Target, an HI0074 family nucleotidyltransferase substrate-binding subunit from Sphaerochaeta (possibly one domain of it): MSRDIPWVNHLSHYALALSQLADAVVLAKQRSLSALEQQGMIHSFENTHELSWKLLRNYLKDQDIQKLYGPKDAVHAALAVGLIQEGKPWMDMIRDCGLIYDLEFTDEIVTRITGSYIHNFQKLLETFDGFRVK

Starting design, an 89-residue minibinder: NLERAFEELASIYRELFQIIAAKLRAASSKDERRHYLDLLNEVEDDFERQVGKLKDEAERNGEDVDEVDDLEDDMMSFFRLMRSELFRQ

Structure prediction before any mutation:
Amino acid sequence: MSRDIPWVNHLSHYALALSQLADAVVLAKQRSLSALEQQGMIHSFENTHELSWKLLRNYLKDQDIQKLYGPKDAVHAALAVGLIQEGKPWMDMIRDCGLIYDLEFTDEIVTRITGSYIHNFQKLLETFDGFRVK
Amino acid sequence: NLERAFEELASIYRELFQIIAAKLRAASSKDERRHYLDLLNEVEDDFERQVGKLKDEAERNGEDVDEVDDLEDDMMSFFRLMRSELFRQ
């Protein structure tokens, strides 16, 4: 069995984290979230984002792309190779991860997660699932 | 040595973070807090970049960077803890 591909374990962890975030997003589309549920979603978002950038870094390093020091570098490289098509949502995610501890930003972060970021994460999963099948 | 170079770098960025965190504590509006939170993001990004350059040089010299990777993770956890403490009241 092919267990040699270095980013496949990262993909598995990412997929699990994304499924947990997606469950929170489904709930948010059915009803208003409590403050505790919003914090749970934001925690799941932060975890999913961290795993997405580690997945990107690991994949890009396997493609001999260097100098991937942080999430911004991974976004730029992913754009350059066509792994993602728009950088702005991914840059906004990086900024939002720095804002999560100030509760005055909670509502707008939740809105961006449910209205935008969930789709970016799902598209990234589809892309990497396509690589694994091939 | 590599760990000593890392510790000197970490000391500088911890101090810079704390200076900006003090300004954030004194901020009275959402827009001011956003501004200083953005500056904290820049401090952390610059730290990661400087550590990355340090590790690249060490790897070119054949040095093992595993302990610095662990120390960097600890420092990033420190930044997250400090952000959390800023808003706990």

The site on the target was largely helical and rich in charge, with acidic residues such as Glu46, Glu50, Asp73, Glu104 and Glu108 and basic ones such as Lys54, Lys72 and Arg95. Leu99 and Phe105 offered nonpolar surface, while loops presented Tyr69, Tyr101 and Asp102. Helix 2 of the starting binder ran from target Glu104 and Glu108, past Arg95 and Lys72, to Tyr69, and helix 3 lay against target Tyr101. All structures and outcomes described here were computed, and none was confirmed by experiment.

## Step 1: binder positions 80 and 83

R80A + R83S, both in helix 3, was far inferior to the starting design by the score. Binder Arg83 had donated a hydrogen bond to the backbone of target Gly98 and rested against Tyr101, while Arg80 only grazed target Glu46 and Tyr101. The variant could not be placed reliably on the target. Shortening both side chains may have left too little surface against Tyr101, although their effects could not be separated. The starting design remained the running best.

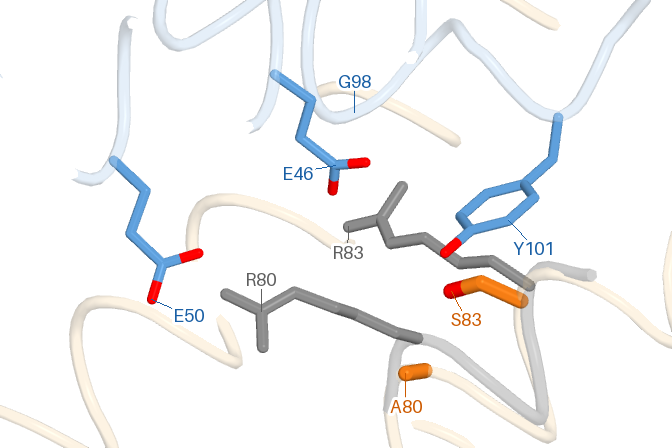
R80A + R83S near target Glu46, Glu50, Gly98 and Tyr101, with old side chains in gray, new ones in orange and target residues in blue. Each close-up shows one of several predicted models, with close polar atoms joined by dashes; only those that persist from model to model count as bonds in the text.

## Step 2: binder position 83

R83I was predicted to boost binding greatly and became the running best. Ile83 gave up the arginine's hydrogen bond to target Gly98 but stayed against Tyr101. In helix 2, binder Asn41 now hydrogen-bonded to the backbone of target Ile94 and leaned on Gly98. A compact hydrophobic side chain plausibly suited the tyrosine ring and let helix 2 settle closer. Arginine was evidently dispensable here, so the loss in step 1 might have reflected serine's small, polar side chain, the edit at position 80, or both.

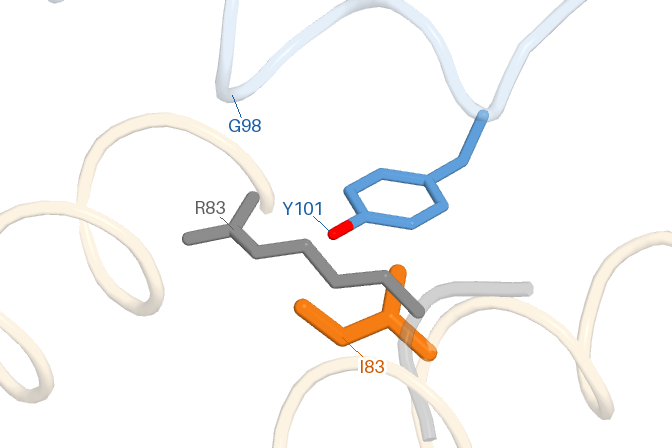
R83I beside target Gly98 and Tyr101.

## Step 3: binder position 55

With K55Q, in helix 2, computed binding was essentially unchanged. Neither lysine nor glutamine held a persistent contact with the target, which probably explained why the charge made no difference. The edit was not kept.

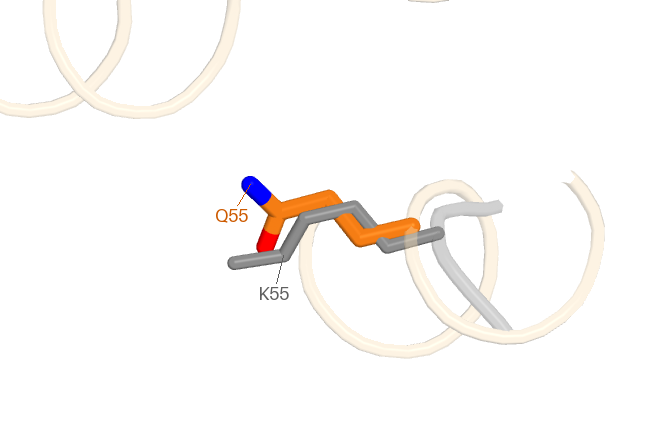
K55Q, with no target residue near enough to be drawn.

## Step 4: binder positions 33 and 48

Predicted affinity was much lower for R33K + E48R, both in helix 2. Binder Arg33 had formed salt bridges with target Asp102 and Glu104, whereas Glu48 only skirted target Trp53, Tyr69, Gly70 and Pro71. No dependable complex emerged for the variant. Lysine keeps the charge but lacks the broad guanidinium group that can span neighboring carboxylates, and a bulky Arg48 may also have fitted poorly. Either could have been responsible, and both were discarded.

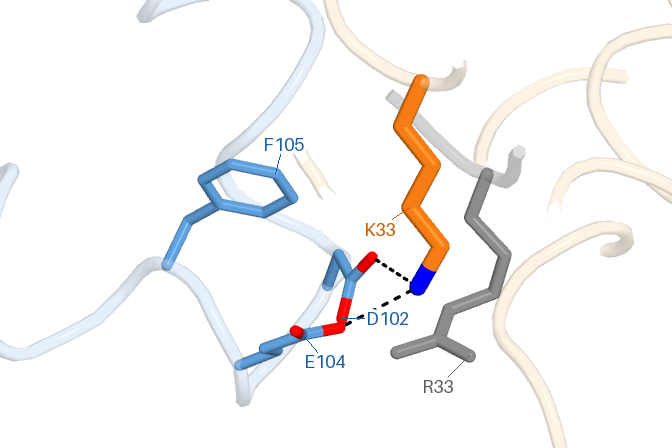
R33K with target Asp102, Glu104 and Phe105.

## Step 5: binder positions 41 and 87

N41L + F87A made the modelled interaction much weaker and was dropped. Binder Asn41 had supplied the hydrogen bond to the backbone of target Ile94, and Phe87, in helix 3, had covered target Tyr101 and Asp102. Leucine's side chain cannot hydrogen-bond, and alanine cannot replace an aromatic ring. The variant's placement was uncertain, and the loss could not be assigned to one edit.

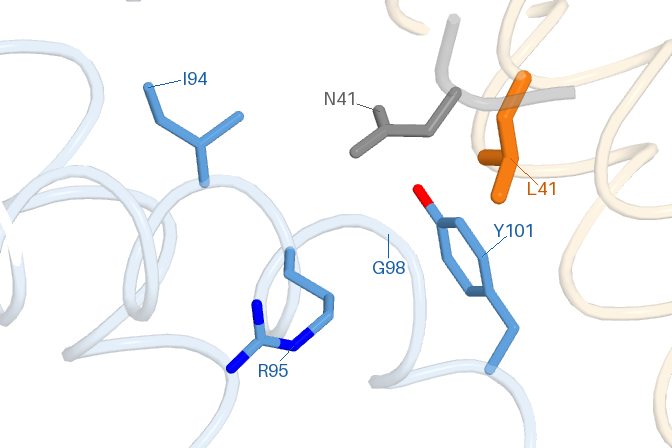
N41L among target Ile94, Arg95, Gly98 and Tyr101.

## Step 6: binder positions 48 and 76

Computed binding went up with E48Q + M76R, and both edits joined R83I in the running best. In helix 2, Gln48 remained as marginal as the glutamate had been, near target Trp53 and the Tyr69 to Pro71 segment. In helix 3, Met76 had made no lasting contact, but Arg76 reached target Glu50 to form a salt bridge, despite the like charge of target Lys54 nearby. The new ion pair was a plausible source of the gain, though neither edit was tested alone and removing the charge at position 48 may have contributed.

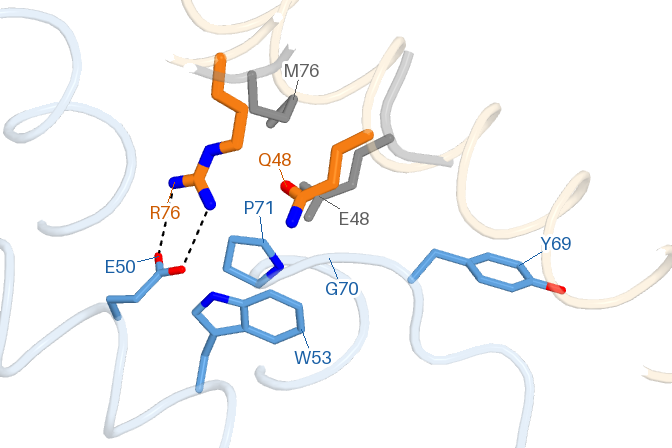
E48Q + M76R with target Glu50, Trp53, Tyr69, Gly70 and Pro71.

## Step 7: binder positions 56 and 87

D56W + F87P was predicted to diminish binding sharply and was not retained. Binder Asp56, in helix 2, had lain against target Tyr69 and hydrogen-bonded to it, an arrangement that bulky tryptophan was unlikely to reproduce. Proline removed the ring that met target Tyr101 and Asp102, and could have distorted helix 3. With no credible bound structure for the variant, these explanations remained conjecture.

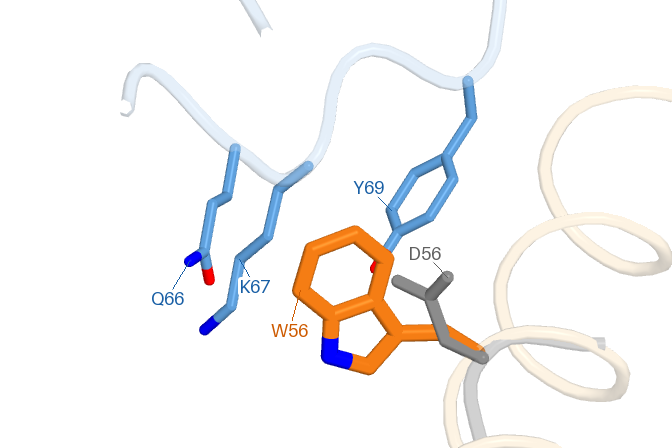
D56W near target Gln66, Lys67 and Tyr69, with the variant laid onto the earlier design's pose.

## Step 8: binder positions 6 and 41

The modelled interaction became far weaker with F6Y + N41L, so neither edit was adopted. Position 6, in helix 1, stayed clear of the target with either ring. Leu41 touched target Ile94 but lost the backbone hydrogen bond and the contact with Gly98, and a new contact between binder Ser84 and target Tyr101 did not compensate. Together with step 5, this suggested that position 41 needed its polar amide, although Tyr6 might have disturbed the binder's own fold.

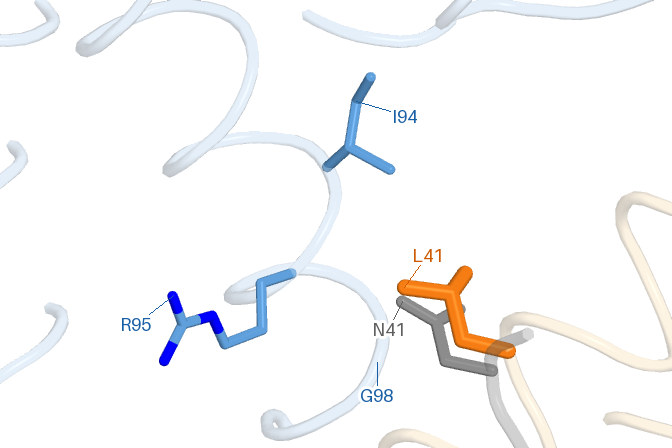
N41L next to target Ile94, Arg95 and Gly98.

## Step 9: binder position 52

G52I, in helix 2, gave a much lower predicted affinity and was set aside. Binder Gly52 had only brushed target Tyr69, yet the isoleucine variant had no well-defined binding position. The absence of a side chain probably left room for the tyrosine to approach the helix, room that a branched residue would fill.

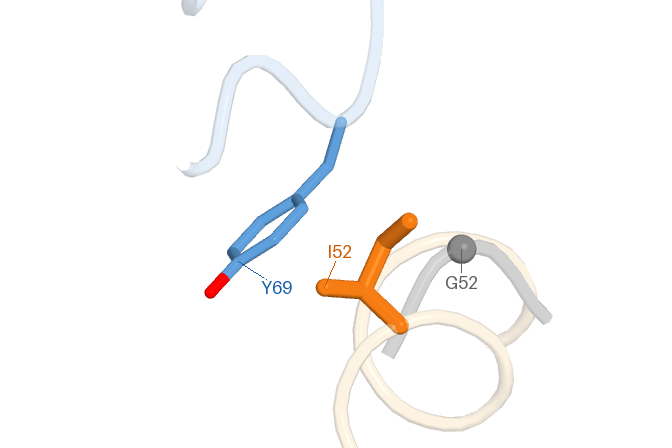
G52I facing target Tyr69.

## Step 10: binder positions 42 and 46

By the score, E42K + D46E was far inferior to the running best, which stayed in place. Both edits lay in helix 2. Binder Glu42 had formed a salt bridge with target Lys72, whereas Lys42 found no regular partner, and binder position 46 had none before or after. Binder Gln48 gained a contact with target Trp53 without offsetting the loss. The charge reversal opposite Lys72 seemed the likelier cause.

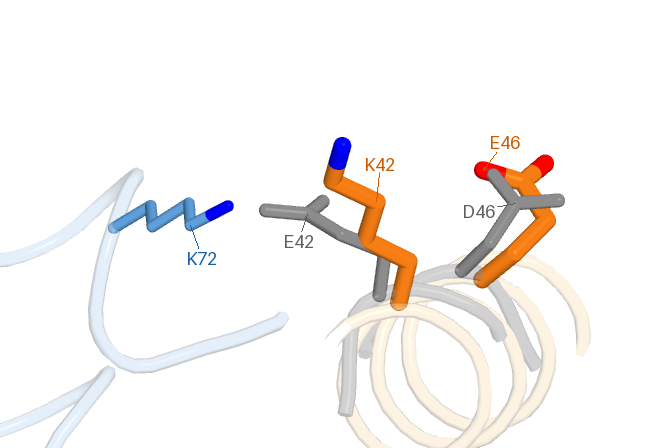
E42K + D46E near target Lys72.

## Step 11: binder position 37

Computed binding fell steeply with L37M, and leucine was retained. Binder Leu37, in helix 2, had nestled against target Leu99, and the methionine variant could not be positioned with confidence. Since both residues are hydrophobic, shape probably mattered, with branched leucine fitting where a longer, more flexible chain did not.

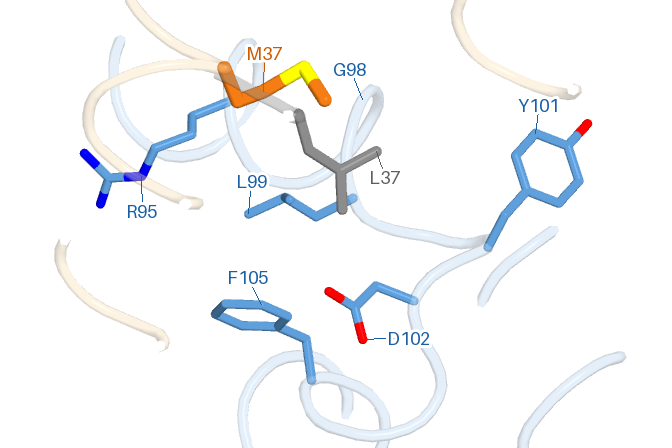
L37M surrounded by target Arg95, Gly98, Leu99, Tyr101, Asp102 and Phe105.

## Step 12: binder position 42

E42R alone was predicted to diminish binding severely and was not carried forward. The salt bridge to target Lys72 gave way to a glancing contact. Further along helix 2, binder Asp38 lost its packing and salt bridge with target Arg95, and binder Arg34 no longer lay close to that residue. Repulsion from Lys72 may therefore have shifted the helix, which supported charge reversal as the explanation for step 10.

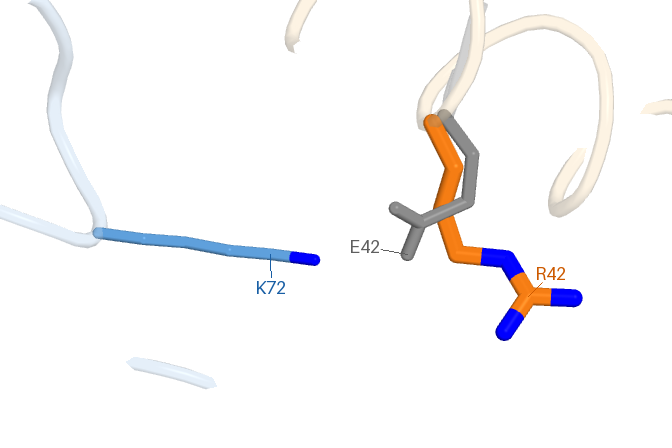
E42R opposite target Lys72.

## Step 13: binder positions 30 and 80

For K30I + R80P, predicted affinity was far lower, and the pair was discarded. Binder Lys30, in helix 2, had hydrogen-bonded to the backbone of target Glu104, lain against Glu104 and Phe105, and paired with Glu108. In the running best, Arg80 formed a salt bridge with target Glu46. The edits removed both positive charges and put a proline into helix 3. Any of these changes might have explained why no trustworthy complex was obtained.

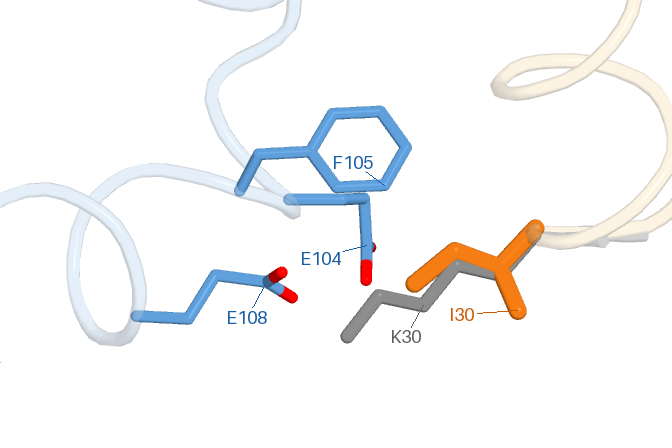
K30I with target Glu104, Phe105 and Glu108.

## Step 14: binder position 80

R80K left the modelled interaction about as strong as before. Lys80 preserved the salt bridge with target Glu46, suggesting that either long, basic side chain could serve here. Arginine stayed in the running best.

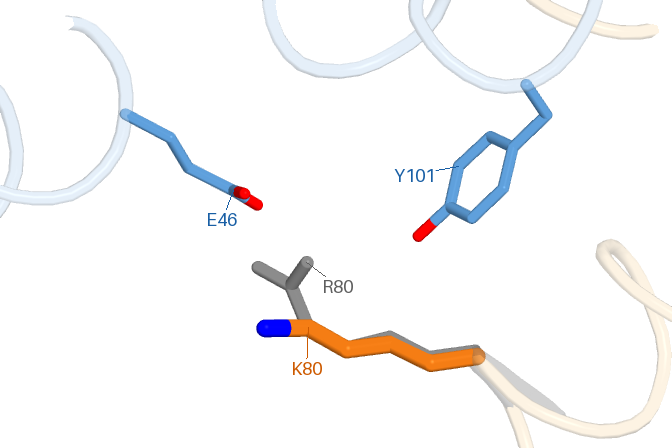
R80K near target Glu46 and Tyr101.

## Step 15: binder position 69

D69E, in helix 3, was neither superior nor inferior by the score and was not adopted. The edit kept the negative charge, and neither side chain consistently reached the target, so little effect was to be expected.

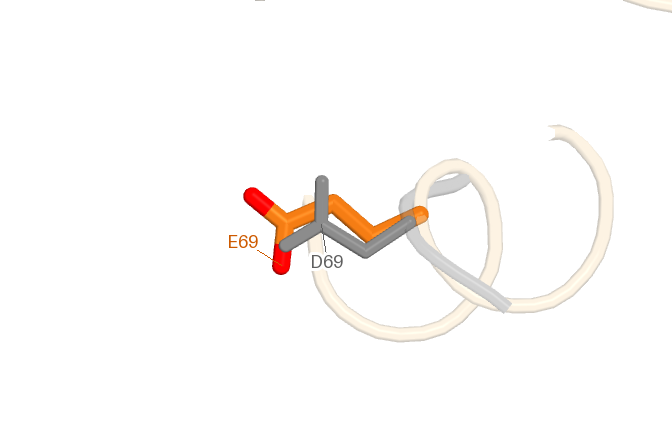
D69E, with no target residue within drawing range.

## Step 16: binder positions 41 and 87

N41L + F87A, now applied to the design from step 6, again sent computed binding far down and was rejected. As in step 5, the variant lacked both the amide that bonded to target Ile94 and the ring that met target Tyr101 and Asp102, and its placement was unreliable. The added E48Q + M76R did not rescue the pair.

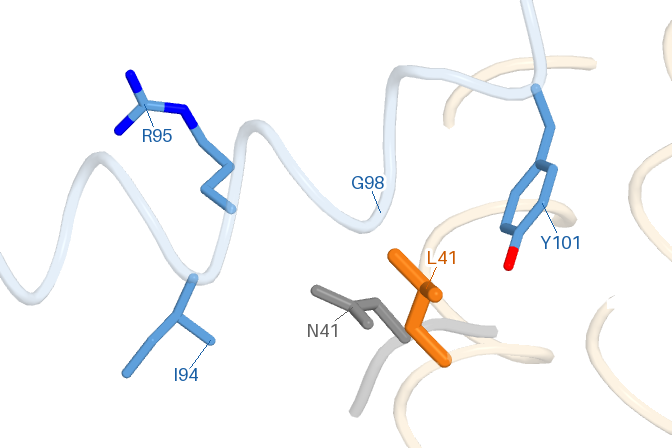
N41L alongside target Ile94, Arg95, Gly98 and Tyr101.

## The final design and the target's preferences

The best design overall came from step 6 and carried E48Q + M76R + R83I. Its interface was modelled with confidence, and its predicted affinity was much higher than that of the starting design.

Final design: NLERAFEELASIYRELFQIIAAKLRAASSKDERRHYLDLLNEVEDDFQRQVGKLKDEAERNGEDVDEVDDLEDDMRSFFRLMISELFRQ

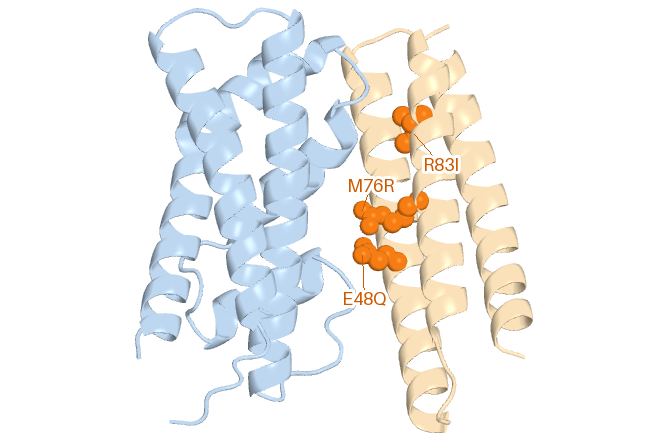
The whole final complex, with the target in pale blue, the binder in pale orange and side chains that differ from the start as orange spheres.

On helix 2, the predictions favored charges complementary to the target: binder Lys30, Arg33 and Arg34 at target Asp102, Glu104 and Glu108, Asp38 at Arg95, Glu42 at Lys72, and Arg49 at Asp73. They also favored leucine at binder position 37 against target Leu99, asparagine at 41 for the backbone of target Ile94, and glycine at 52 beside target Tyr69, which binder Arg49, Lys53 and Asp56 contacted. On helix 3, they favored isoleucine at 83 and phenylalanine at 87 against target Tyr101, arginine at 76 for target Glu50, and arginine or lysine at 80 for target Glu46.

The firmest evidence came from single edits, which supported Ile83 and argued against methionine at 37, a positive charge at 42 and a bulky branched residue at 52. Paired edits argued more tentatively against leucine at 41, removing the ring at 87 and placing proline in helix 3, while binder positions 34, 38, 49 and 53 were never varied. Modest changes at 55 and 69, away from the target, offered no predicted benefit.